Substitutions in a minibinder against HypA

The target is the hydrogenase maturation factor HypA from Coriobacteriales.

Target sequence: MHELGIVYHIIRDVENVARANGVCHVSSVTLLLGEVSGVVPDLLLDAWRWAADKKSITQGAELIVEPVEAVTHCEACGRDYATVEHGKTCPHCGSGETYLLQGQEVMIKQIETPDEDPAGAAPDGPSDAPDAVDAANPLHIA

Starting binder sequence: NPSRREIRRARAERTYAEVAAEFREKGIPFTQTMLEAEDGAFFVAVYYRANREAGEPVPRIDVMYFPANQ

Backbone model:
Amino acid sequence: MHELGIVYHIIRDVENVARANGVCHVSSVTLLLGEVSGVVPDLLLDAWRWAADKKSITQGAELIVEPVEAVTHCEACGRDYATVEHGKTCPHCGSGETYLLQGQEVMIKQIETPDEDPAGAAPDGPSDAPDAVDAANPLHIA
Amino acid sequence: NPSRREIRRARAERTYAEVAAEFREKGIPFTQTMLEAEDGAFFVAVYYRANREAGEPVPRIDVMYFPANQ
């Protein structure tokens, strides 16, 4: 249930990014997934297979999960430490004045596309200006 | 004091410029977009043909994501 809602959000983000780049199909999506995100990778992959095959852009696409280590910063001593091993208590000084630097990520990193894309125009060269600001409604982005 | 959205946009714009400079320096053909989603997240996307260990380069979009809730 929780993972299915996340998958729908990921698919929407993939659709927005693909559309902005003239892409009709994707072959894979790589997702950064924080180890303290609360998302179970195996459940996410199961939900992806079910939901992604119902959308033309993501049909047959592989979801590749890249884990992100959880790292916490201690404000008292200024050192960083592995969150999962030590929690909110700094192993260097014993302080509880700590905050998470990373490990809650649920975000797209990469999308691979088929070699032949029916969009027609090739991507522009390296000197080109930005093509779009918002694929959903580019004319009304304030 | 800048809002959280203004900070997010500024980070995305800086990333957009830095990535473009890197691809130009390396001579890699690319296109690039920046998007704001309805929830206020920003995406910087770079579309190019990426090298692989084997076979021909493949079309790939690299995405740098700036979430609305941080």

All structures and binding effects described here are computed, and none is measured.

The first design applies F30Y+I61V to the starting binder, our initial reference. Binder Phe30 has no lasting target contact, while Ile61 rests against target Val17 and Asn21 and shares a backbone hydrogen bond with Ile111. The result is a predicted loss. The binder moves, Tyr30 grazes target Pro123, and Val61 keeps only the backbone bond. Valine, one carbon shorter, probably cannot reach the target helix.

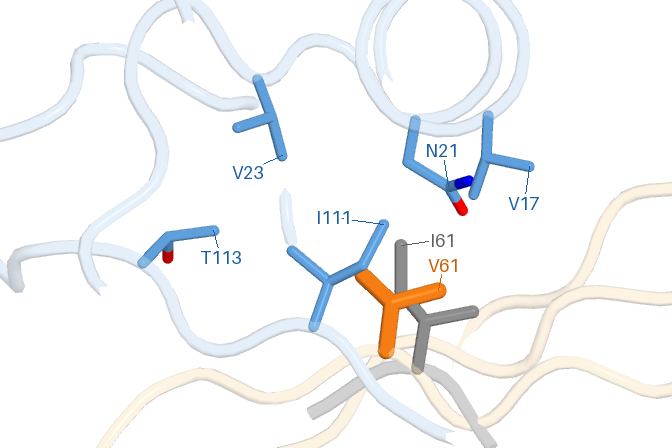
I61V near target Val17, Asn21 and Ile111, with the old side chain gray, the new one orange and target residues blue. Only one of the repeated predictions is pictured each time, with dashes for its possible hydrogen bonds; the text goes by what most predictions agree on, which may be fewer bonds.

In E36K+A45L, binder Glu36 starts out brushing target Ile141, and Ala45 lies lightly against Val17 and Asn21. A large predicted loss follows, with no reliable placement of the binder. Leucine may crowd the helix, or the charge reversal may be responsible.

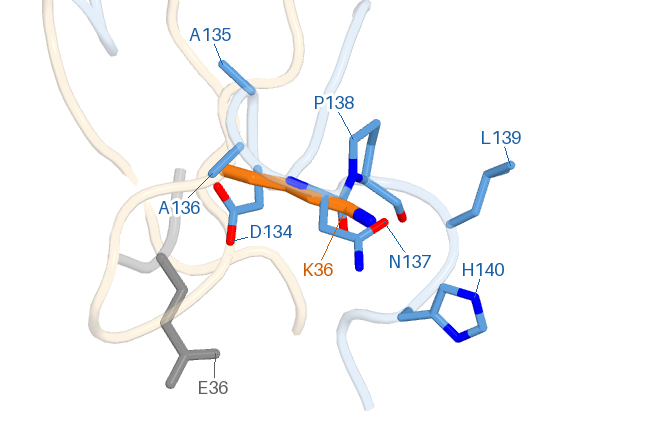
E36K overlaid on the reference pose, near target residues Asp134 to His140.

R24Q+F43W changes binder Arg24, which skims target Asp128, and Phe43, which lies against Asp13 and Val17. This brings a predicted loss. In an adjusted pose, Gln24 has no steady partner and Trp43 retains only Val17. The larger ring may fit the helix surface less well.

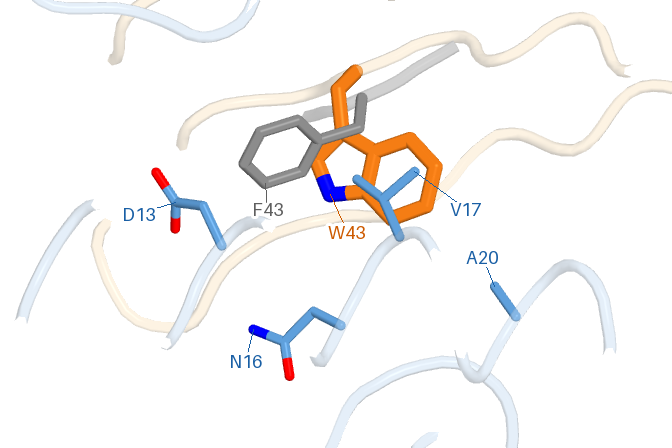
F43W beside target Asp13, Asn16, Val17 and Ala20.

R24I+V63E again replaces binder Arg24, together with Val63, which contacts target Ile108 and hydrogen bonds to Lys109 through the backbone. The predicted loss is large, and the binding mode becomes uncertain. Glutamate beside isoleucine would likely shed water without finding a compensating partner.

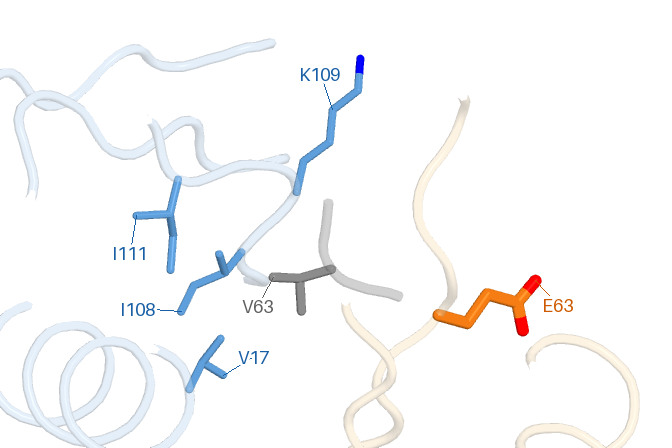
V63E overlaid on the reference pose, with target Val17, Ile108, Lys109 and Ile111.

E36N+D62L removes two binder acids: Glu36, at the edge of target Ile141, and Asp62, just reaching Lys109 and Gln110. The design suffers a large predicted loss and has no dependable pose. Such faint contacts do not explain an effect of this size.

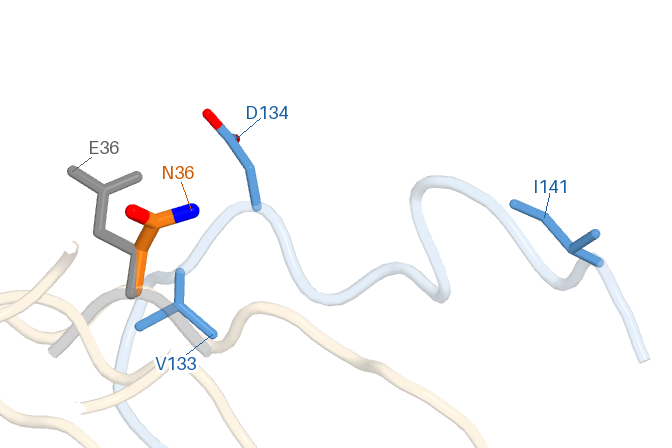
E36N with target Val133, Asp134 and Ile141.

F30L+I61T revisits binder Phe30, which lacks a regular partner, and Ile61, seated against target Val17 and Asn21. Here the predicted loss is large, leaving the complex poorly defined. Threonine is shorter than isoleucine and more polar. Together with the valine result, this suggests that position 61 needs nonpolar bulk, although both designs also change position 30.

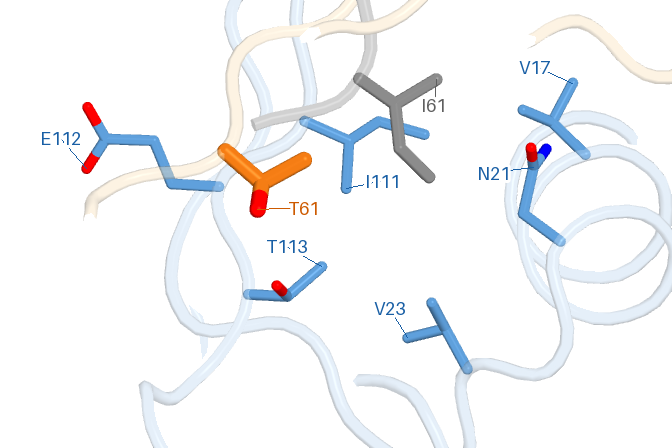
I61T overlaid on the reference pose, near target Val17, Asn21 and Ile111.

R9K+Q32L alters binder Arg9 and Gln32, neither in sustained contact with the target. The pair gives a predicted gain and becomes the reference. The binder settles a little differently, but neither new residue acquires a steady partner, so direct contacts do not account for the improvement.

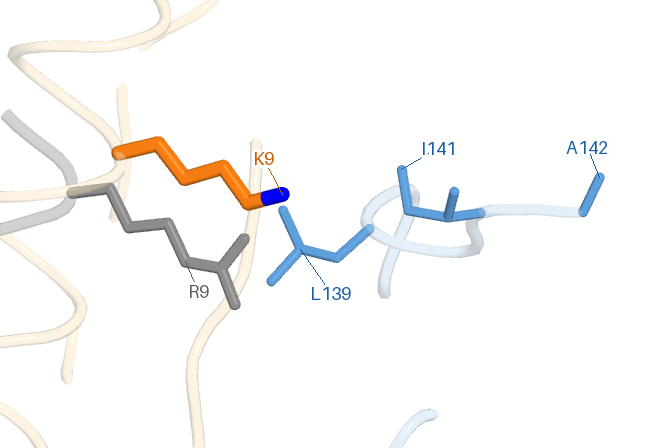
R9K with target Leu139, Ile141 and Ala142.

Next comes T33R+L35K. In the new reference, binder Thr33 sits against target Ala20, and Leu35 against Asn16 and Val17. The outcome is a large predicted loss, without a trustworthy pose. Long, charged side chains are probably a poor match for the helix's small nonpolar groups.

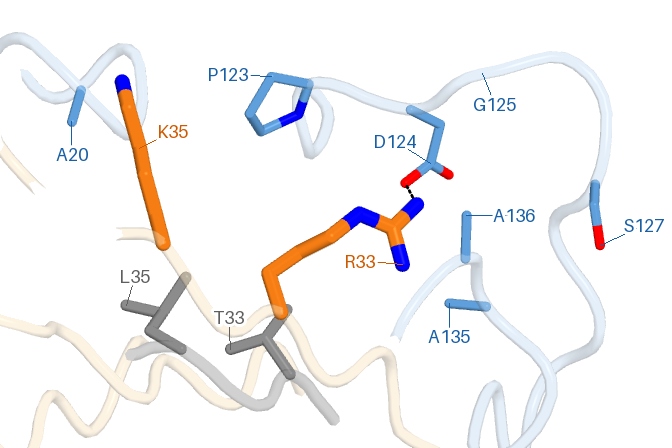
T33R+L35K near target Ala20, Pro123, Asp124 and Ala135.

Y47F+V63K changes binder Tyr47, which lies against target Asn21 and Val23 and hydrogen bonds to Thr113, and Val63, the neighbor of target Ile108. There is a large predicted loss, and no clear binding arrangement emerges. Phenylalanine lacks tyrosine's hydrogen-bonding hydroxyl. Position 63 has also now fared badly with either charge, suggesting a need for a nonpolar residue.

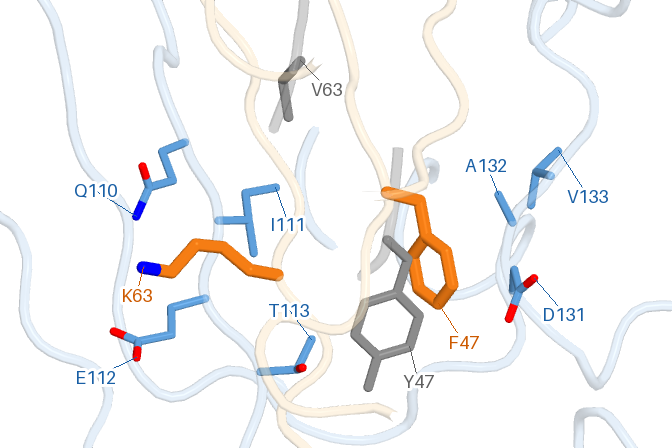
Y47F+V63K with target residues Gln110 to Thr113 and Asp131 to Val133.

In D39G+F43H, the outgoing binder residues are Asp39, marginally touching target His9, and Phe43, against Asp13 and Val17. A large predicted loss results. The binder adopts a different pose in which neither new residue holds a contact. Histidine may be too polar to cover Val17, while glycine may loosen its loop.

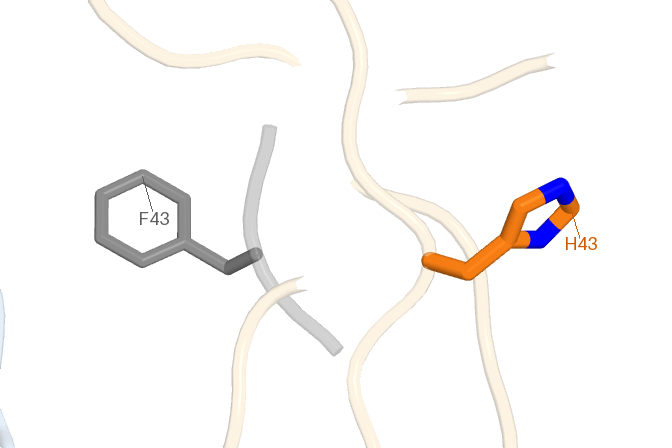
F43H with the earlier binder overlaid on the new pose, and no target residue near enough to draw.

F42N+P59K replaces binder Phe42, which has no persistent target contact, and Pro59, which meets target Asp115 and has a backbone hydrogen bond with Thr113. This produces a large predicted loss and an unresolved binding mode. Proline's rigidity may position the start of its strand, and Phe42 may support the binder's fold.

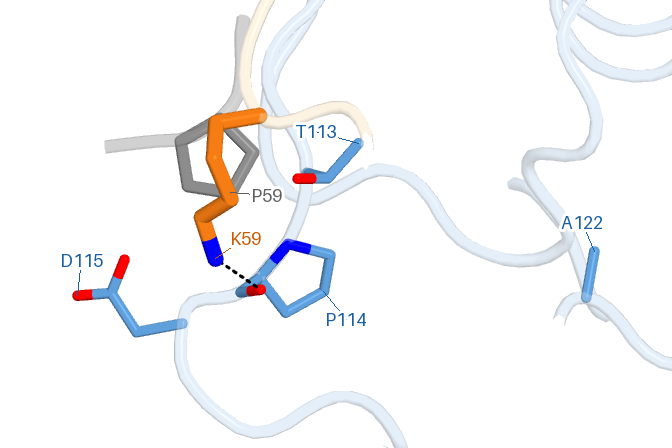
P59K beside target Thr113, Pro114, Asp115 and Ala122.

Y47D+Y48H exchanges binder Tyr47, engaged with target Asn21, Val23 and Thr113, and Tyr48, which grazes Ala122 and Pro123. The design shows a large predicted loss. Asp47 only brushes target Asn21 and Gly120, and His48 has no steady contact. As the binder moves, its Arg49 gives up a salt bridge to target Asp115 and its Ile61 leaves Val17, despite some new contacts nearby. Aspartate probably cannot fill the ring's space.

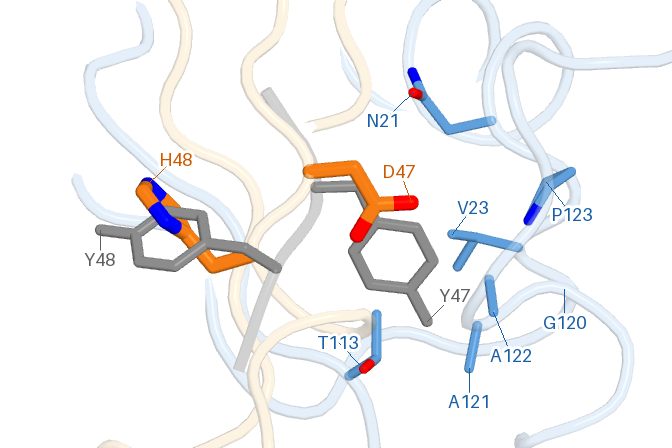
Y47D+Y48H near target Asn21, Val23, Thr113 and residues Gly120 to Pro123.

E36L+Y65F acts on binder Glu36, now glancing off target Ala136 and Asn137, and Tyr65, which rests on Met107. The predicted loss is large, with no convincing placement. Tyrosine's polar group may matter, but every earlier design replacing Glu36 also did badly, so the cause is ambiguous.

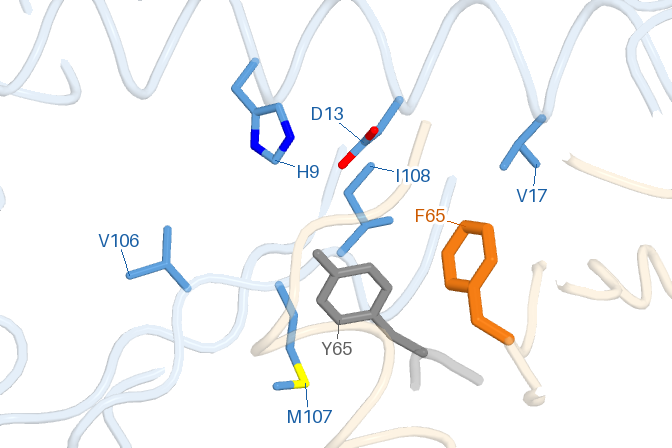
Y65F overlaid on the reference pose, near target His9, Asp13, Met107 and Ile108.

R5E+Y47E pairs binder Arg5, which has no stable target partner, with Tyr47 in its site by target Asn21, Val23 and Thr113. It incurs a large predicted loss. Glu5 remains unengaged, and Glu47 only skims Asn21 and Val23. The displaced binder gains salt bridges from Arg52 and Arg60 to target Glu112, but these apparently cannot make up for the ring and its hydrogen bond.

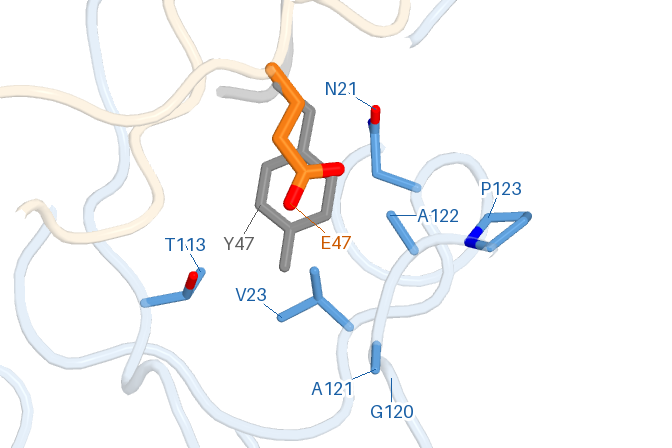
Y47E with target Asn21, Val23, Thr113 and Gly120.

L35I+Y65Q changes binder Leu35, against target Asn16 and Val17, and Tyr65, against Met107. A predicted gain makes this the reference, with Lys9 and Leu32 retained. Ile35 contacts target Val17 and Ala20, while Gln65 keeps Met107 and adds a hydrogen bond to the Ile108 backbone. With the pose adjusted, binder Arg60 forms a salt bridge to target Glu112 and binder Pro67 reaches Met107. Isoleucine suits a strand and glutamine's amide can bond to exposed backbone, so either may contribute.

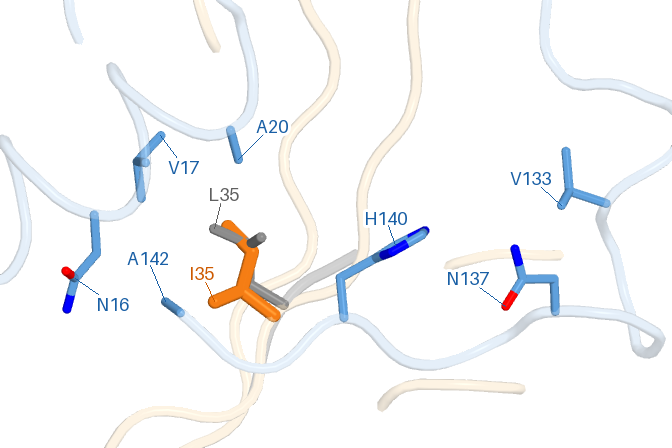
L35I beside target Asn16, Val17 and Ala20.

K9R+I35R replaces binder Lys9, now just touching target Leu139, and Ile35, on Val17 and Ala20. The outcome is a predicted loss. Arg9 has no steady contact, and Arg35 trades the helix for a salt bridge with target Asp134. Binder Phe42, Tyr47 and Ile61 lose their respective links to target Leu139, Thr113 and Asn21. As with lysine earlier, charge at position 35 seems a poor substitute for nonpolar packing, though reverting position 9 may also cost something.

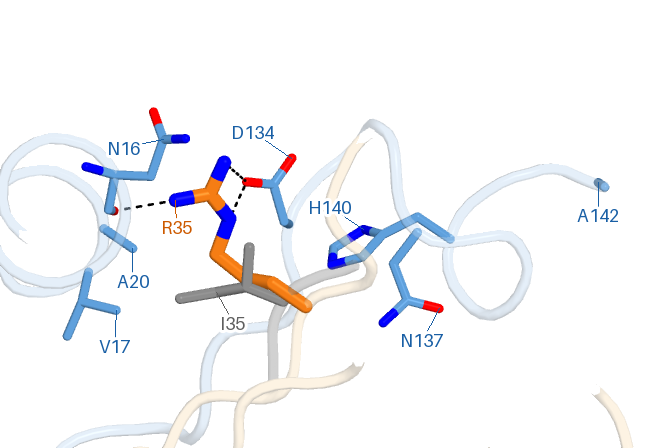
I35R near target Val17, Ala20 and Asp134.

K9M+E36N alters binder Lys9, at the fringe of target Leu139, and Glu36, whose backbone now hydrogen bonds to His140 and Ala142. A large predicted loss leaves the binder's position in doubt. Asparagine could make the same backbone bonds, so the contacts alone do not explain this. Its weaker preference for strands might play a part.

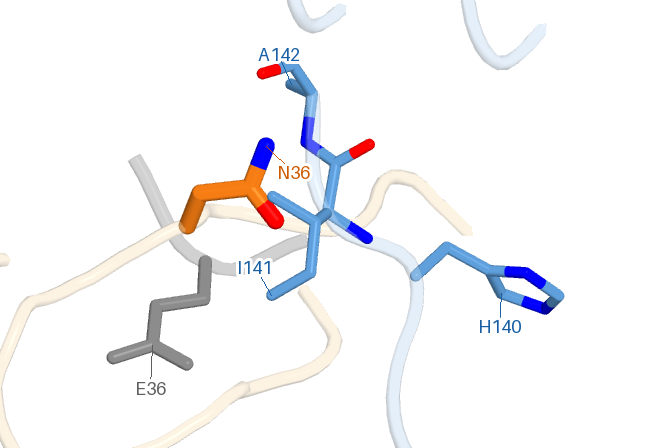
E36N overlaid on the reference pose, with target His140, Ile141 and Ala142.

The best design overall carries R9K+Q32L+L35I+Y65Q. It shows a large predicted gain over the start, and its interface is modelled with confidence.

Final binder sequence: NPSRREIRKARAERTYAEVAAEFREKGIPFTLTMIEAEDGAFFVAVYYRANREAGEPVPRIDVMQFPANQ

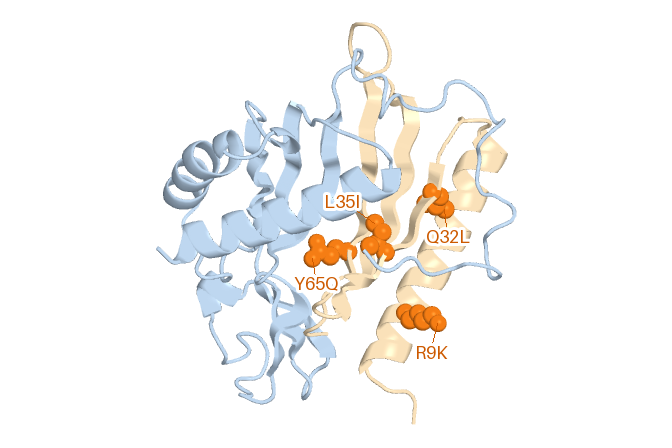
The final complex, with the target pale blue, the binder pale orange and side chains that differ from the start as orange spheres.

The predictions favor a binder that extends the target's sheet and covers the adjacent helix. Binder Pro59, Ile61 and Val63 pair through the backbone with target Thr113, Ile111 and Lys109. At position 65, glutamine appears well suited to contact target Met107 while bonding to the Ile108 backbone. On another strand, binder Met34 and Glu36 pair with the target's tail at His140 and Ala142.

The favored side chains around target Val17 are nonpolar and closely sized: isoleucine at binder positions 35 and 61 and phenylalanine at 43, with valine at 63 against target Ile108. Position 47 favors tyrosine, whose ring covers target Asn21 and Val23 while it hydrogen bonds to Thr113. Charge fits at the margins, where binder Arg49 meets target Asp115 and Asp124, and binder Arg60 meets Glu112.

The predictions argue against charge at binder positions 35, 47 and 63, shortening Ile61, and replacing Phe43, Pro59 or Glu36. Since every design changes two residues at once, these preferences for individual positions remain inferences.